Fitting a nanobody to a plant X8 domain

A surface that mixes greasy side chains with polar and charged ones poses an awkward problem: a binder must cover the first kind without stranding the second away from water. The site here, built from helices, loops and strand, is such a surface. It belongs to an X8 domain-containing protein from a monocot (Liliopsida), and the binder is a nanobody. Every structure and outcome below is computed rather than measured.

Target sequence: MASHAGRLLLLLALAAALAGRSEGAWCVCRPDLPDATLQRTLDYACGSAADCKPIQRNAACFAPDTVKAHCSYAVNSYYQRSGQNPLACVFSSTAVISSTDPSTNGCKYPATPRIVEH

Starting nanobody: QVQLQESGGGLVQAGGSLRLSCAASGSSSSTPVEGWYRQAPGKQRELLASIFGNGNTPYADSVKDRFTISRDNAKNTVYLQINSLKPEDTAVYYCNSITGSRGREAHRYWGQGTQVTVSS

Folding the sequences together gives this model.
Amino acid sequence: MASHAGRLLLLLALAAALAGRSEGAWCVCRPDLPDATLQRTLDYACGSAADCKPIQRNAACFAPDTVKAHCSYAVNSYYQRSGQNPLACVFSSTAVISSTDPSTNGCKYPATPRIVEH
Amino acid sequence: QVQLQESGGGLVQAGGSLRLSCAASGSSSSTPVEGWYRQAPGKQRELLASIFGNGNTPYADSVKDRFTISRDNAKNTVYLQINSLKPEDTAVYYCNSITGSRGREAHRYWGQGTQVTVSS
């Protein structure tokens, strides 16, 4: 495909492939669920692959001190540390993938963990 | 270093079953997240199932009622039981391991793949 139309189609295909790579994707807890449900998800993530030190008292992501906010931080940490595995954001239907950066002033969510390929 | 070796693929009739194995060798200081993927010719690699350190095993919708992932920690081996196979399940099946880290770094390993061919 050496025509201008062929080159345009290739560029569009490359752009679609990049857009589909989930770059900058985050995992966040559903805000419409009860705190008790989200607490279980939060505890699961923190007891497994998440790094939950940032949501401890006196840490950068402790505020706001709500289950919803802490749940979102924890599931995202879990998701990024799992290499953005699409199945790492299921949490029994309590979490969803977001293309919007959930970071707030003072609390930075991980977005692109360093992954060493072997 | 971690090395992964898949086995258990082969030719099977539609409706049949296979048990795929992913034996890990080497060492890791953390509990890995392991998964099974497949890739058919000309298609994108597709994540099928994962098994997490706490035993949670999510599945892709396309396979959730037919495939079962499991782990034998004593043998350091992850299995994928694939039942009710259809011709569209024909693919190279890969296992993958991501060793989580307390820091900002994770290490991803892949096996060489095992061919599954489902005849009608």

Residues are numbered sequentially along each chain, not by an antibody convention. Swaps always refer to the nanobody, and each design is compared with the running best. At first that is the starting sequence, which has no reliable placement on the target.

The first design combines F52→Y + P58→A in CDR2 with S101→N in CDR3; none of the old residues has a known partner. It ranks about the same and is set aside. An added hydroxyl, a freer backbone and a new amide still leave the placement uncertain.

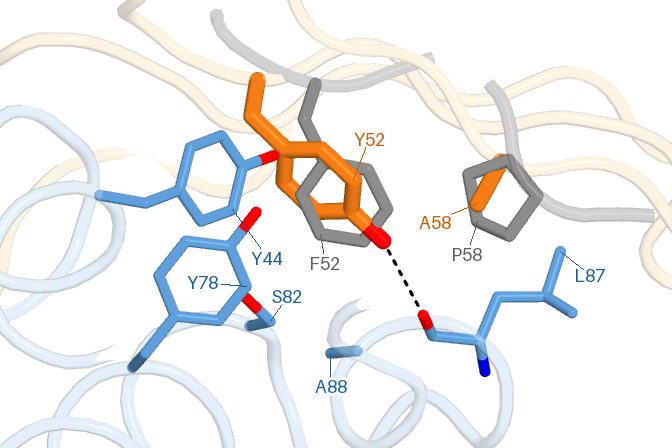
F52→Y + P58→A near target Y44, Y78, S82, L87 and A88, with old side chains gray, new ones orange and target residues blue. Throughout, dashed lines are the polar contacts of just the one model drawn; the text counts only contacts that most of the models share.

G53→Y puts a ring on a CDR2 glycine that likewise has no defined contacts. The rank is essentially unchanged, and glycine stays. The extra aromatic surface yields no dependable pose.

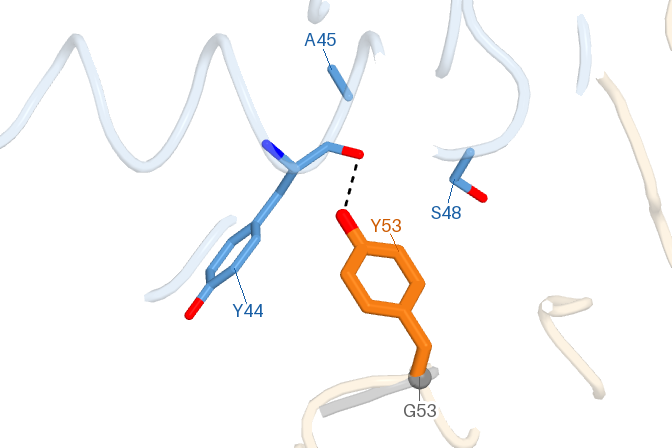
G53→Y near target Y44, A45 and S48, with the old binder overlaid on the new pose.

Next, P58→E + R102→Y changes two residues without established contacts, in CDR2 and CDR3. This design ranks higher and becomes the running best. A pose emerges in which E58 hydrogen-bonds to target Y44 and Y78, while Y102 lies against target D51, R81 and P110. Carboxylates pair well with tyrosine hydroxyls, and a neutral ring may suit the neighborhood of target R81 better than another positive charge. Either swap could contribute.

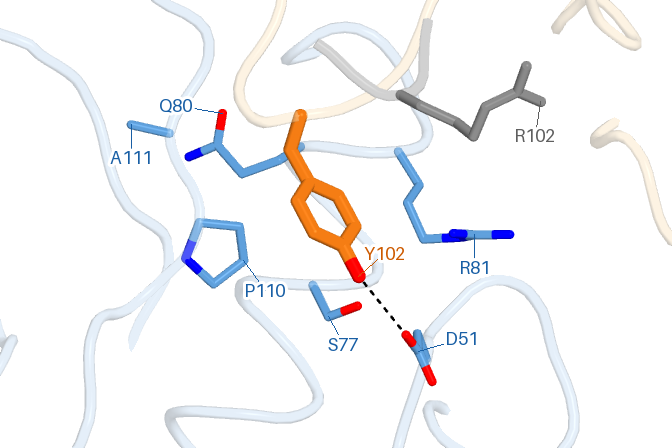
R102→Y among target D51, R81 and P110, with the old binder overlaid on the new pose.

In this pose, F52 rests on target Y78 and S82, R104 in CDR3 grazes target T112 and P113, and Y109, later in that loop, meets target H118. With F52→W + R104→S + Y109→N, the design ranks far lower and has no trustworthy pose. Tryptophan may be too bulky, or the shorter residues may give up useful contact.

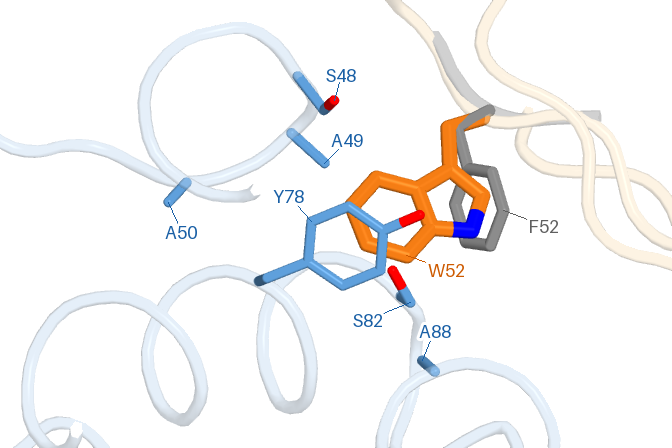
F52→W near target A49, Y78, S82 and A88, with the variant overlaid on the earlier pose.

F52→H + R104→A + Y109→L revisits the same three residues and their contacts. It too ranks far lower, with no secure placement. Histidine is no larger than phenylalanine, so bulk at 52 cannot explain both results. At least one of the original side chains probably matters.

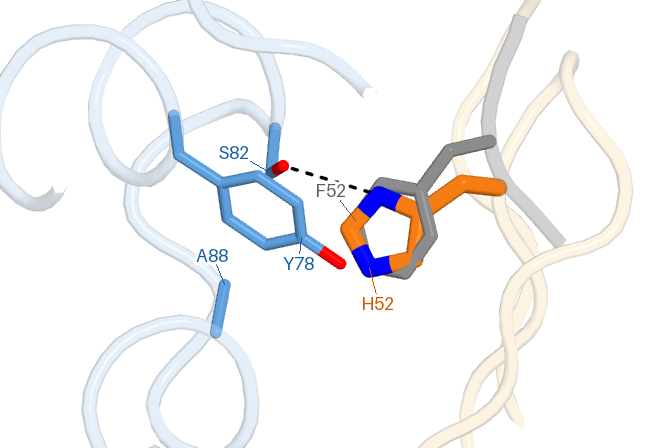
F52→H beside target Y78, S82 and A88.

Y102→T + Y109→L removes the ring lying on target D51, R81 and P110 and the ring touching target H118. The result ranks lower, and the pose becomes uncertain. Smaller, branched side chains plausibly cannot replace these flat surfaces, though the two swaps cannot be separated.

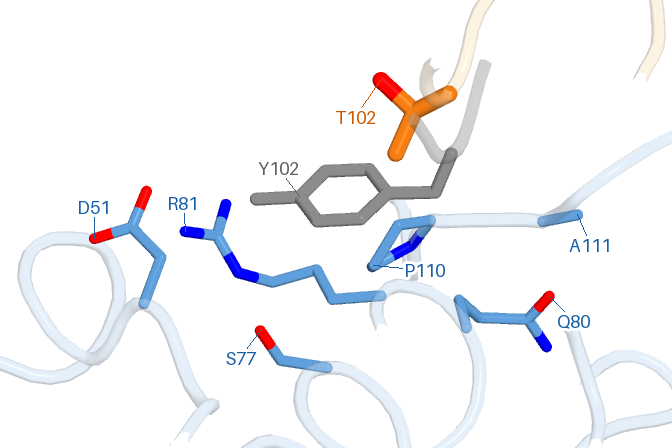
Y102→T near target D51, R81 and P110.

Y102→S alone tests the ring against target D51, R81 and P110. This design ranks lower. Serine only brushes target R81, and CDR2 rearranges: E58 trades its hydrogen bonds for contact with target L87, while N56 leaves target S48 and hydrogen-bonds to target Y44. The tyrosine appears to steady this pose in a way a hydroxyl alone cannot.

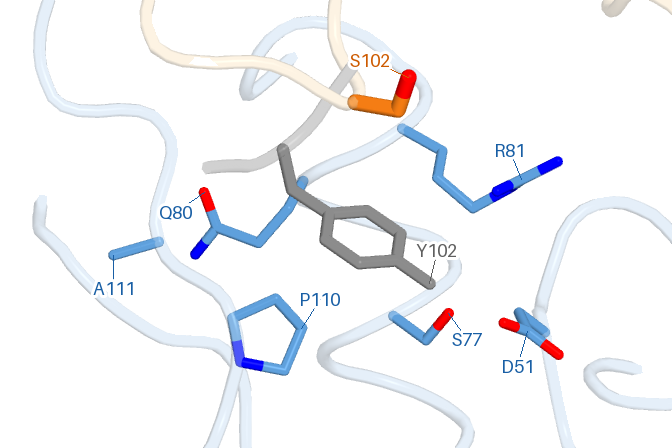
Y102→S near target D51, R81 and P110.

The same swap returns in E34→M + Y102→S + H107→Y. E34, in CDR1, has no regular partner, whereas H107, in CDR3, touches target V116 and H118 and hydrogen-bonds to the latter. The design ranks lower and cannot be placed with confidence. Losing Y102 may be enough to lower it, so little is learned about the other swaps. E58 and Y102 remain the only changes retained.

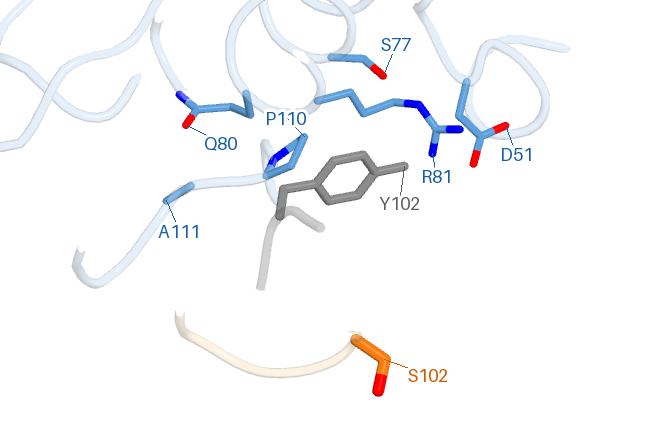
Y102→S near target D51, R81 and P110, with the variant overlaid on the earlier pose.

P32→L + G100→L + A106→S changes one CDR1 and two CDR3 residues. P32 and G100 make no lasting contact, while A106 pairs its backbone with those of target R114 and V116. The combination ranks higher, and all three swaps are carried forward.

The pose shifts. L32 settles on target A49 and R81, and L100 just reaches R81. S106 keeps the backbone bond to target V116, touches target I115 and hydrogen-bonds to the backbone of target R81. In CDR2, N54 now meets target Y44, N56 leaves target S48, and E58 gives up its bond to target Y44 while gaining contact with target L87 and V90. Added nonpolar cover and a well-placed hydroxyl are both plausible reasons for the gain.

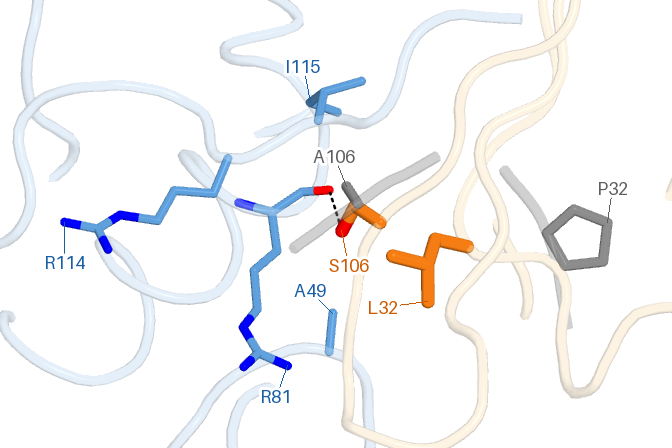
A106→S + P32→L near target A49, R81, R114 and I115, with the old binder overlaid on the new pose.

F52 now lies on target L87 and A88. The single swap F52→T ranks lower. Threonine makes only glancing contact with target Y78, which suggests that it is too small and polar to cover the patch the ring occupied.

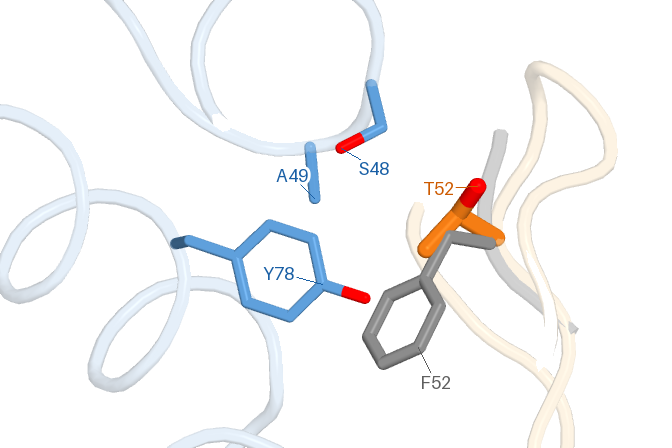
F52→T near target S48, A49 and Y78, with the old binder overlaid on the new pose.

S106→E replaces the serine that links the backbone of target R81 with target I115 and V116. The design ranks far lower. Glutamate keeps the V116 backbone pairing and forms a salt bridge with target R81, but loses the bond to that residue's backbone and the I115 contact. The ion pair probably does not repay the cost of fitting a long, charged group here.

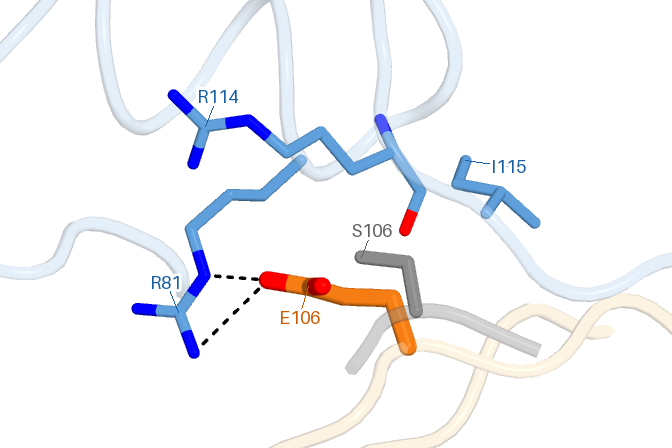
S106→E beside target R81, R114 and I115.

S106→R puts the opposite charge in place of the same serine. Again the design ranks far lower. Arginine hydrogen-bonds to the backbones of target Q80 and P113, touches target R81, P113 and I115, and retains the V116 pairing, but N54 loses target Y44. Since both charges fare poorly despite new contacts, the position seems to need a small, neutral residue.

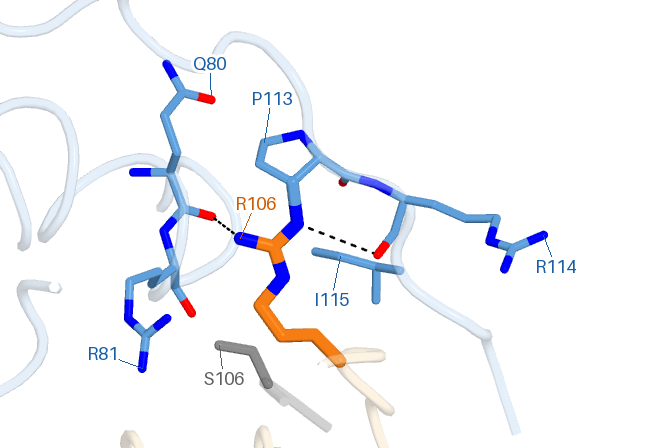
S106→R among target Q80, R81, P113, R114 and I115.

In Y59→L + H107→F + Y109→M, the CDR2 tyrosine being replaced grazes target L87, H107 engages target V116 and H118, and Y109 touches target H118. This combination ranks lower. L59 and M109 preserve their predecessors' contacts, and S106 gains a backbone bond to target R114, but F107 retains only target V116. Phenylalanine cannot make histidine's hydrogen bond, a likely though unisolated cause.

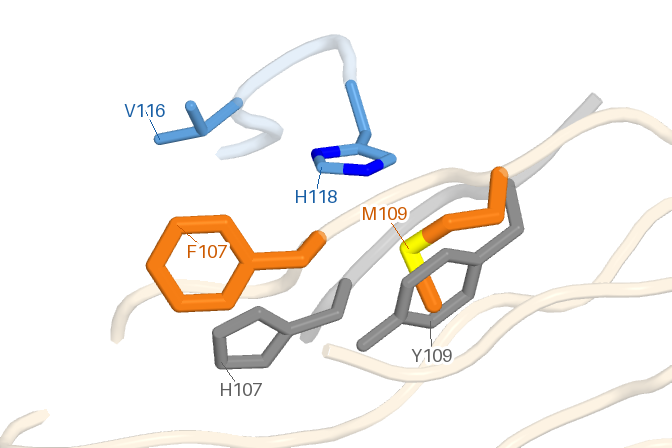
H107→F + Y109→M beside target V116 and H118.

N54→I changes the CDR2 residue resting on target Y44. It ranks far lower, and no reliable pose remains. Asparagine tolerates turn geometries that β-branched isoleucine resists, so the swap may distort the loop as well as remove a polar group.

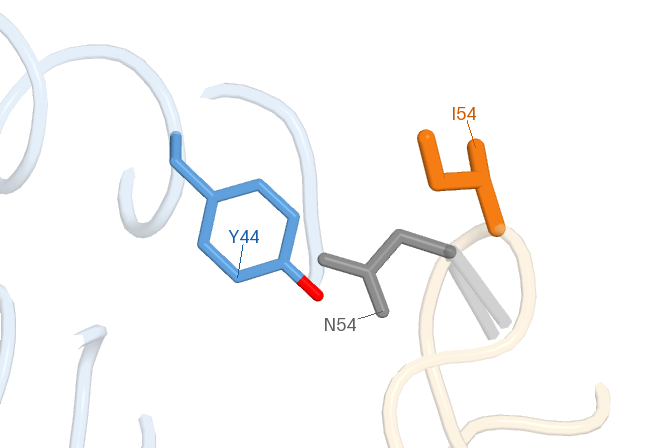
N54→I near target Y44, with the variant overlaid on the earlier pose.

S30→R + F52→T + N54→G alters a CDR1 serine with no steady partner, the ring on target L87 and A88, and the asparagine on target Y44. The design ranks lower. In a shifted pose, T52 touches target S82, while R30 and G54 find no steady contact. Framework L47 gains target N85 and N56 gains target A49 and Y78, but E58 loses target V90 and CDR3 residue I98 loses target S82. F52→T is already unfavorable alone and may account for the drop.

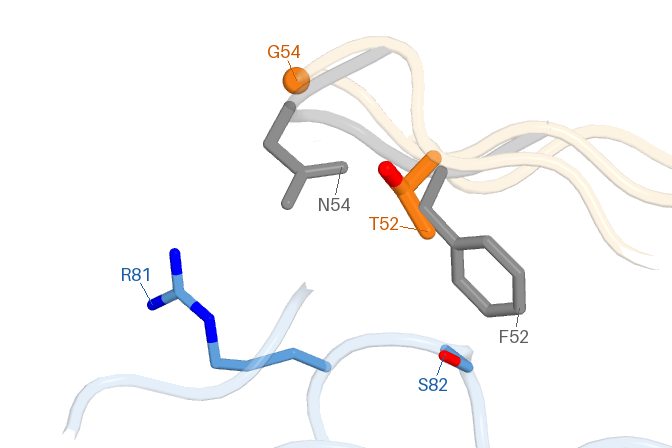
F52→T + N54→G near target R81 and S82, with the old binder overlaid on the new pose.

F52→I + Y109→M replaces the rings on target L87 and A88 and on target H118 with flexible or branched nonpolar groups. It ranks far lower. I52 touches target Y78, L87 and A88, and M109 still meets target H118, although N54 loses target Y44. The contacts explain little of so large a fall; ring shape may matter beyond hydrophobicity.

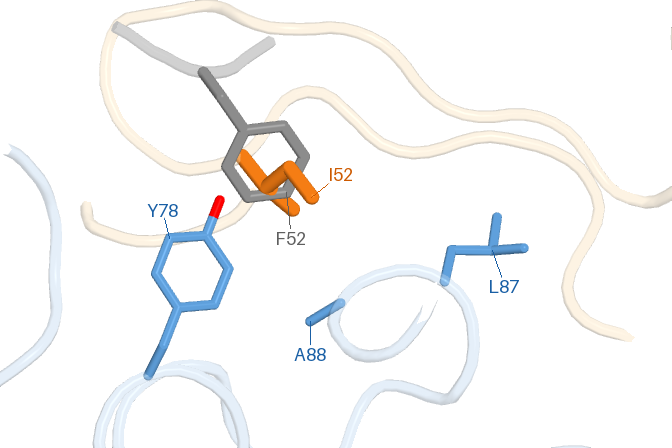
F52→I beside target Y78, L87 and A88.

G103→D adds a side chain at a CDR3 position that has no consistent target contact. The design ranks higher and takes over as the running best. Aspartate makes no steady contact either, though nearby E105 now touches target V116. The benefit may be indirect, through loop shape or charge.

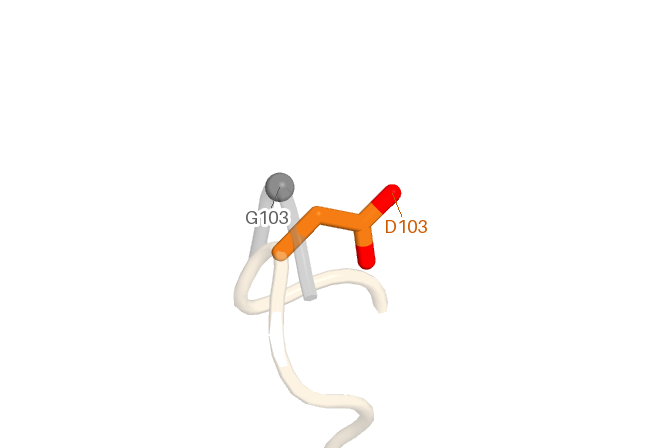
G103→D, with no target residue close enough to be drawn.

In that design L32 rests on target A49. L32→M ranks higher, and the methionine is kept. It reaches target A49, Y78, R81 and S82, while L100 gains target A49 and E105 lets go of target V116. The longer, unbranched chain probably follows this surface more closely than leucine can.

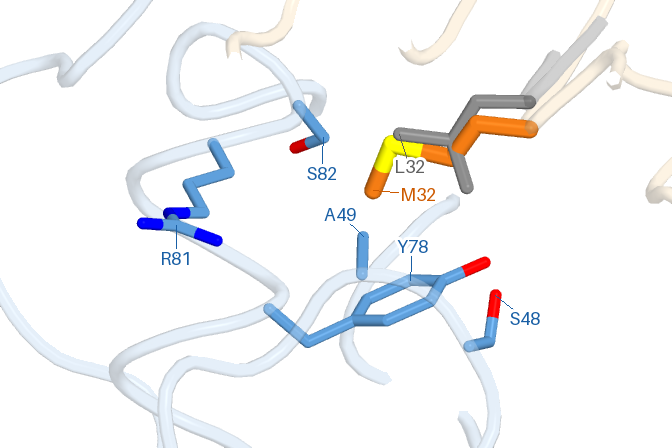
L32→M among target S48, A49, Y78, R81 and S82.

L100→P replaces the CDR3 leucine now lying on target A49. The design ranks far lower. Proline scarcely reaches target R81, and the pose moves: I98 loses target I115, and R104 loses its hydrogen bonds to the backbones of target S48 and A50. E105 gains target V116 and S106 a backbone bond to target R114, evidently without compensating. Proline's constrained backbone probably reshapes the loop.

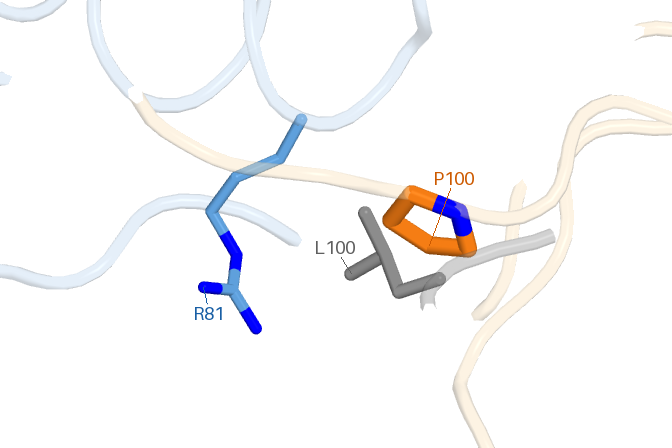
L100→P near target R81, with the old binder overlaid on the new pose.

The overall best design carries P32→M + P58→E + G100→L + R102→Y + G103→D + A106→S. It ranks far higher than the start, and its interface is predicted with confidence.

Final nanobody: QVQLQESGGGLVQAGGSLRLSCAASGSSSSTMVEGWYRQAPGKQRELLASIFGNGNTEYADSVKDRFTISRDNAKNTVYLQINSLKPEDTAVYYCNSITLSYDRESHRYWGQGTQVTVSS

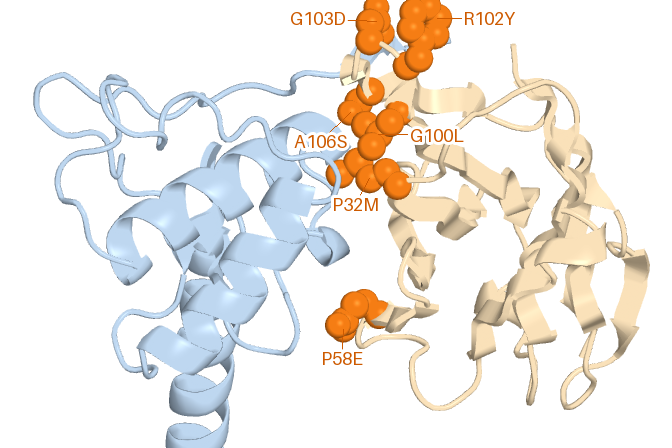
The final complex, with the target pale blue, the binder pale orange and side chains that differ from the start as orange spheres.

For this target, the predictions favor a CDR3 that runs along the terminal strand. S106 and R108 pair their backbones with target V116, and R108 also with target H118, while forming a salt bridge to target E117. H107 and Y109 meet target H118, I98 covers target S82 and I115, and R104 bonds to the backbones of target S48 and A50 despite lying near the like charge of target R81. Position 106 is best kept small and neutral, and 107 probably able to hydrogen-bond.

Around target A49 and Y78 to S82, the models favor flexible nonpolar cover from methionine at 32, supported by leucine at 100. Target Y44 and the stretch from N85 to V90 are served by L47, S50, phenylalanine at 52, asparagine at 54 and E58. Tyrosine at 102 helps in the earlier pose and aspartate at 103 improves the rank, although neither has a steady contact in the final model. The predictions argue against long charged residues at 106, proline at 100, isoleucine at 54 and giving up the ring at 52, even when a replacement appears to make attractive contacts of its own.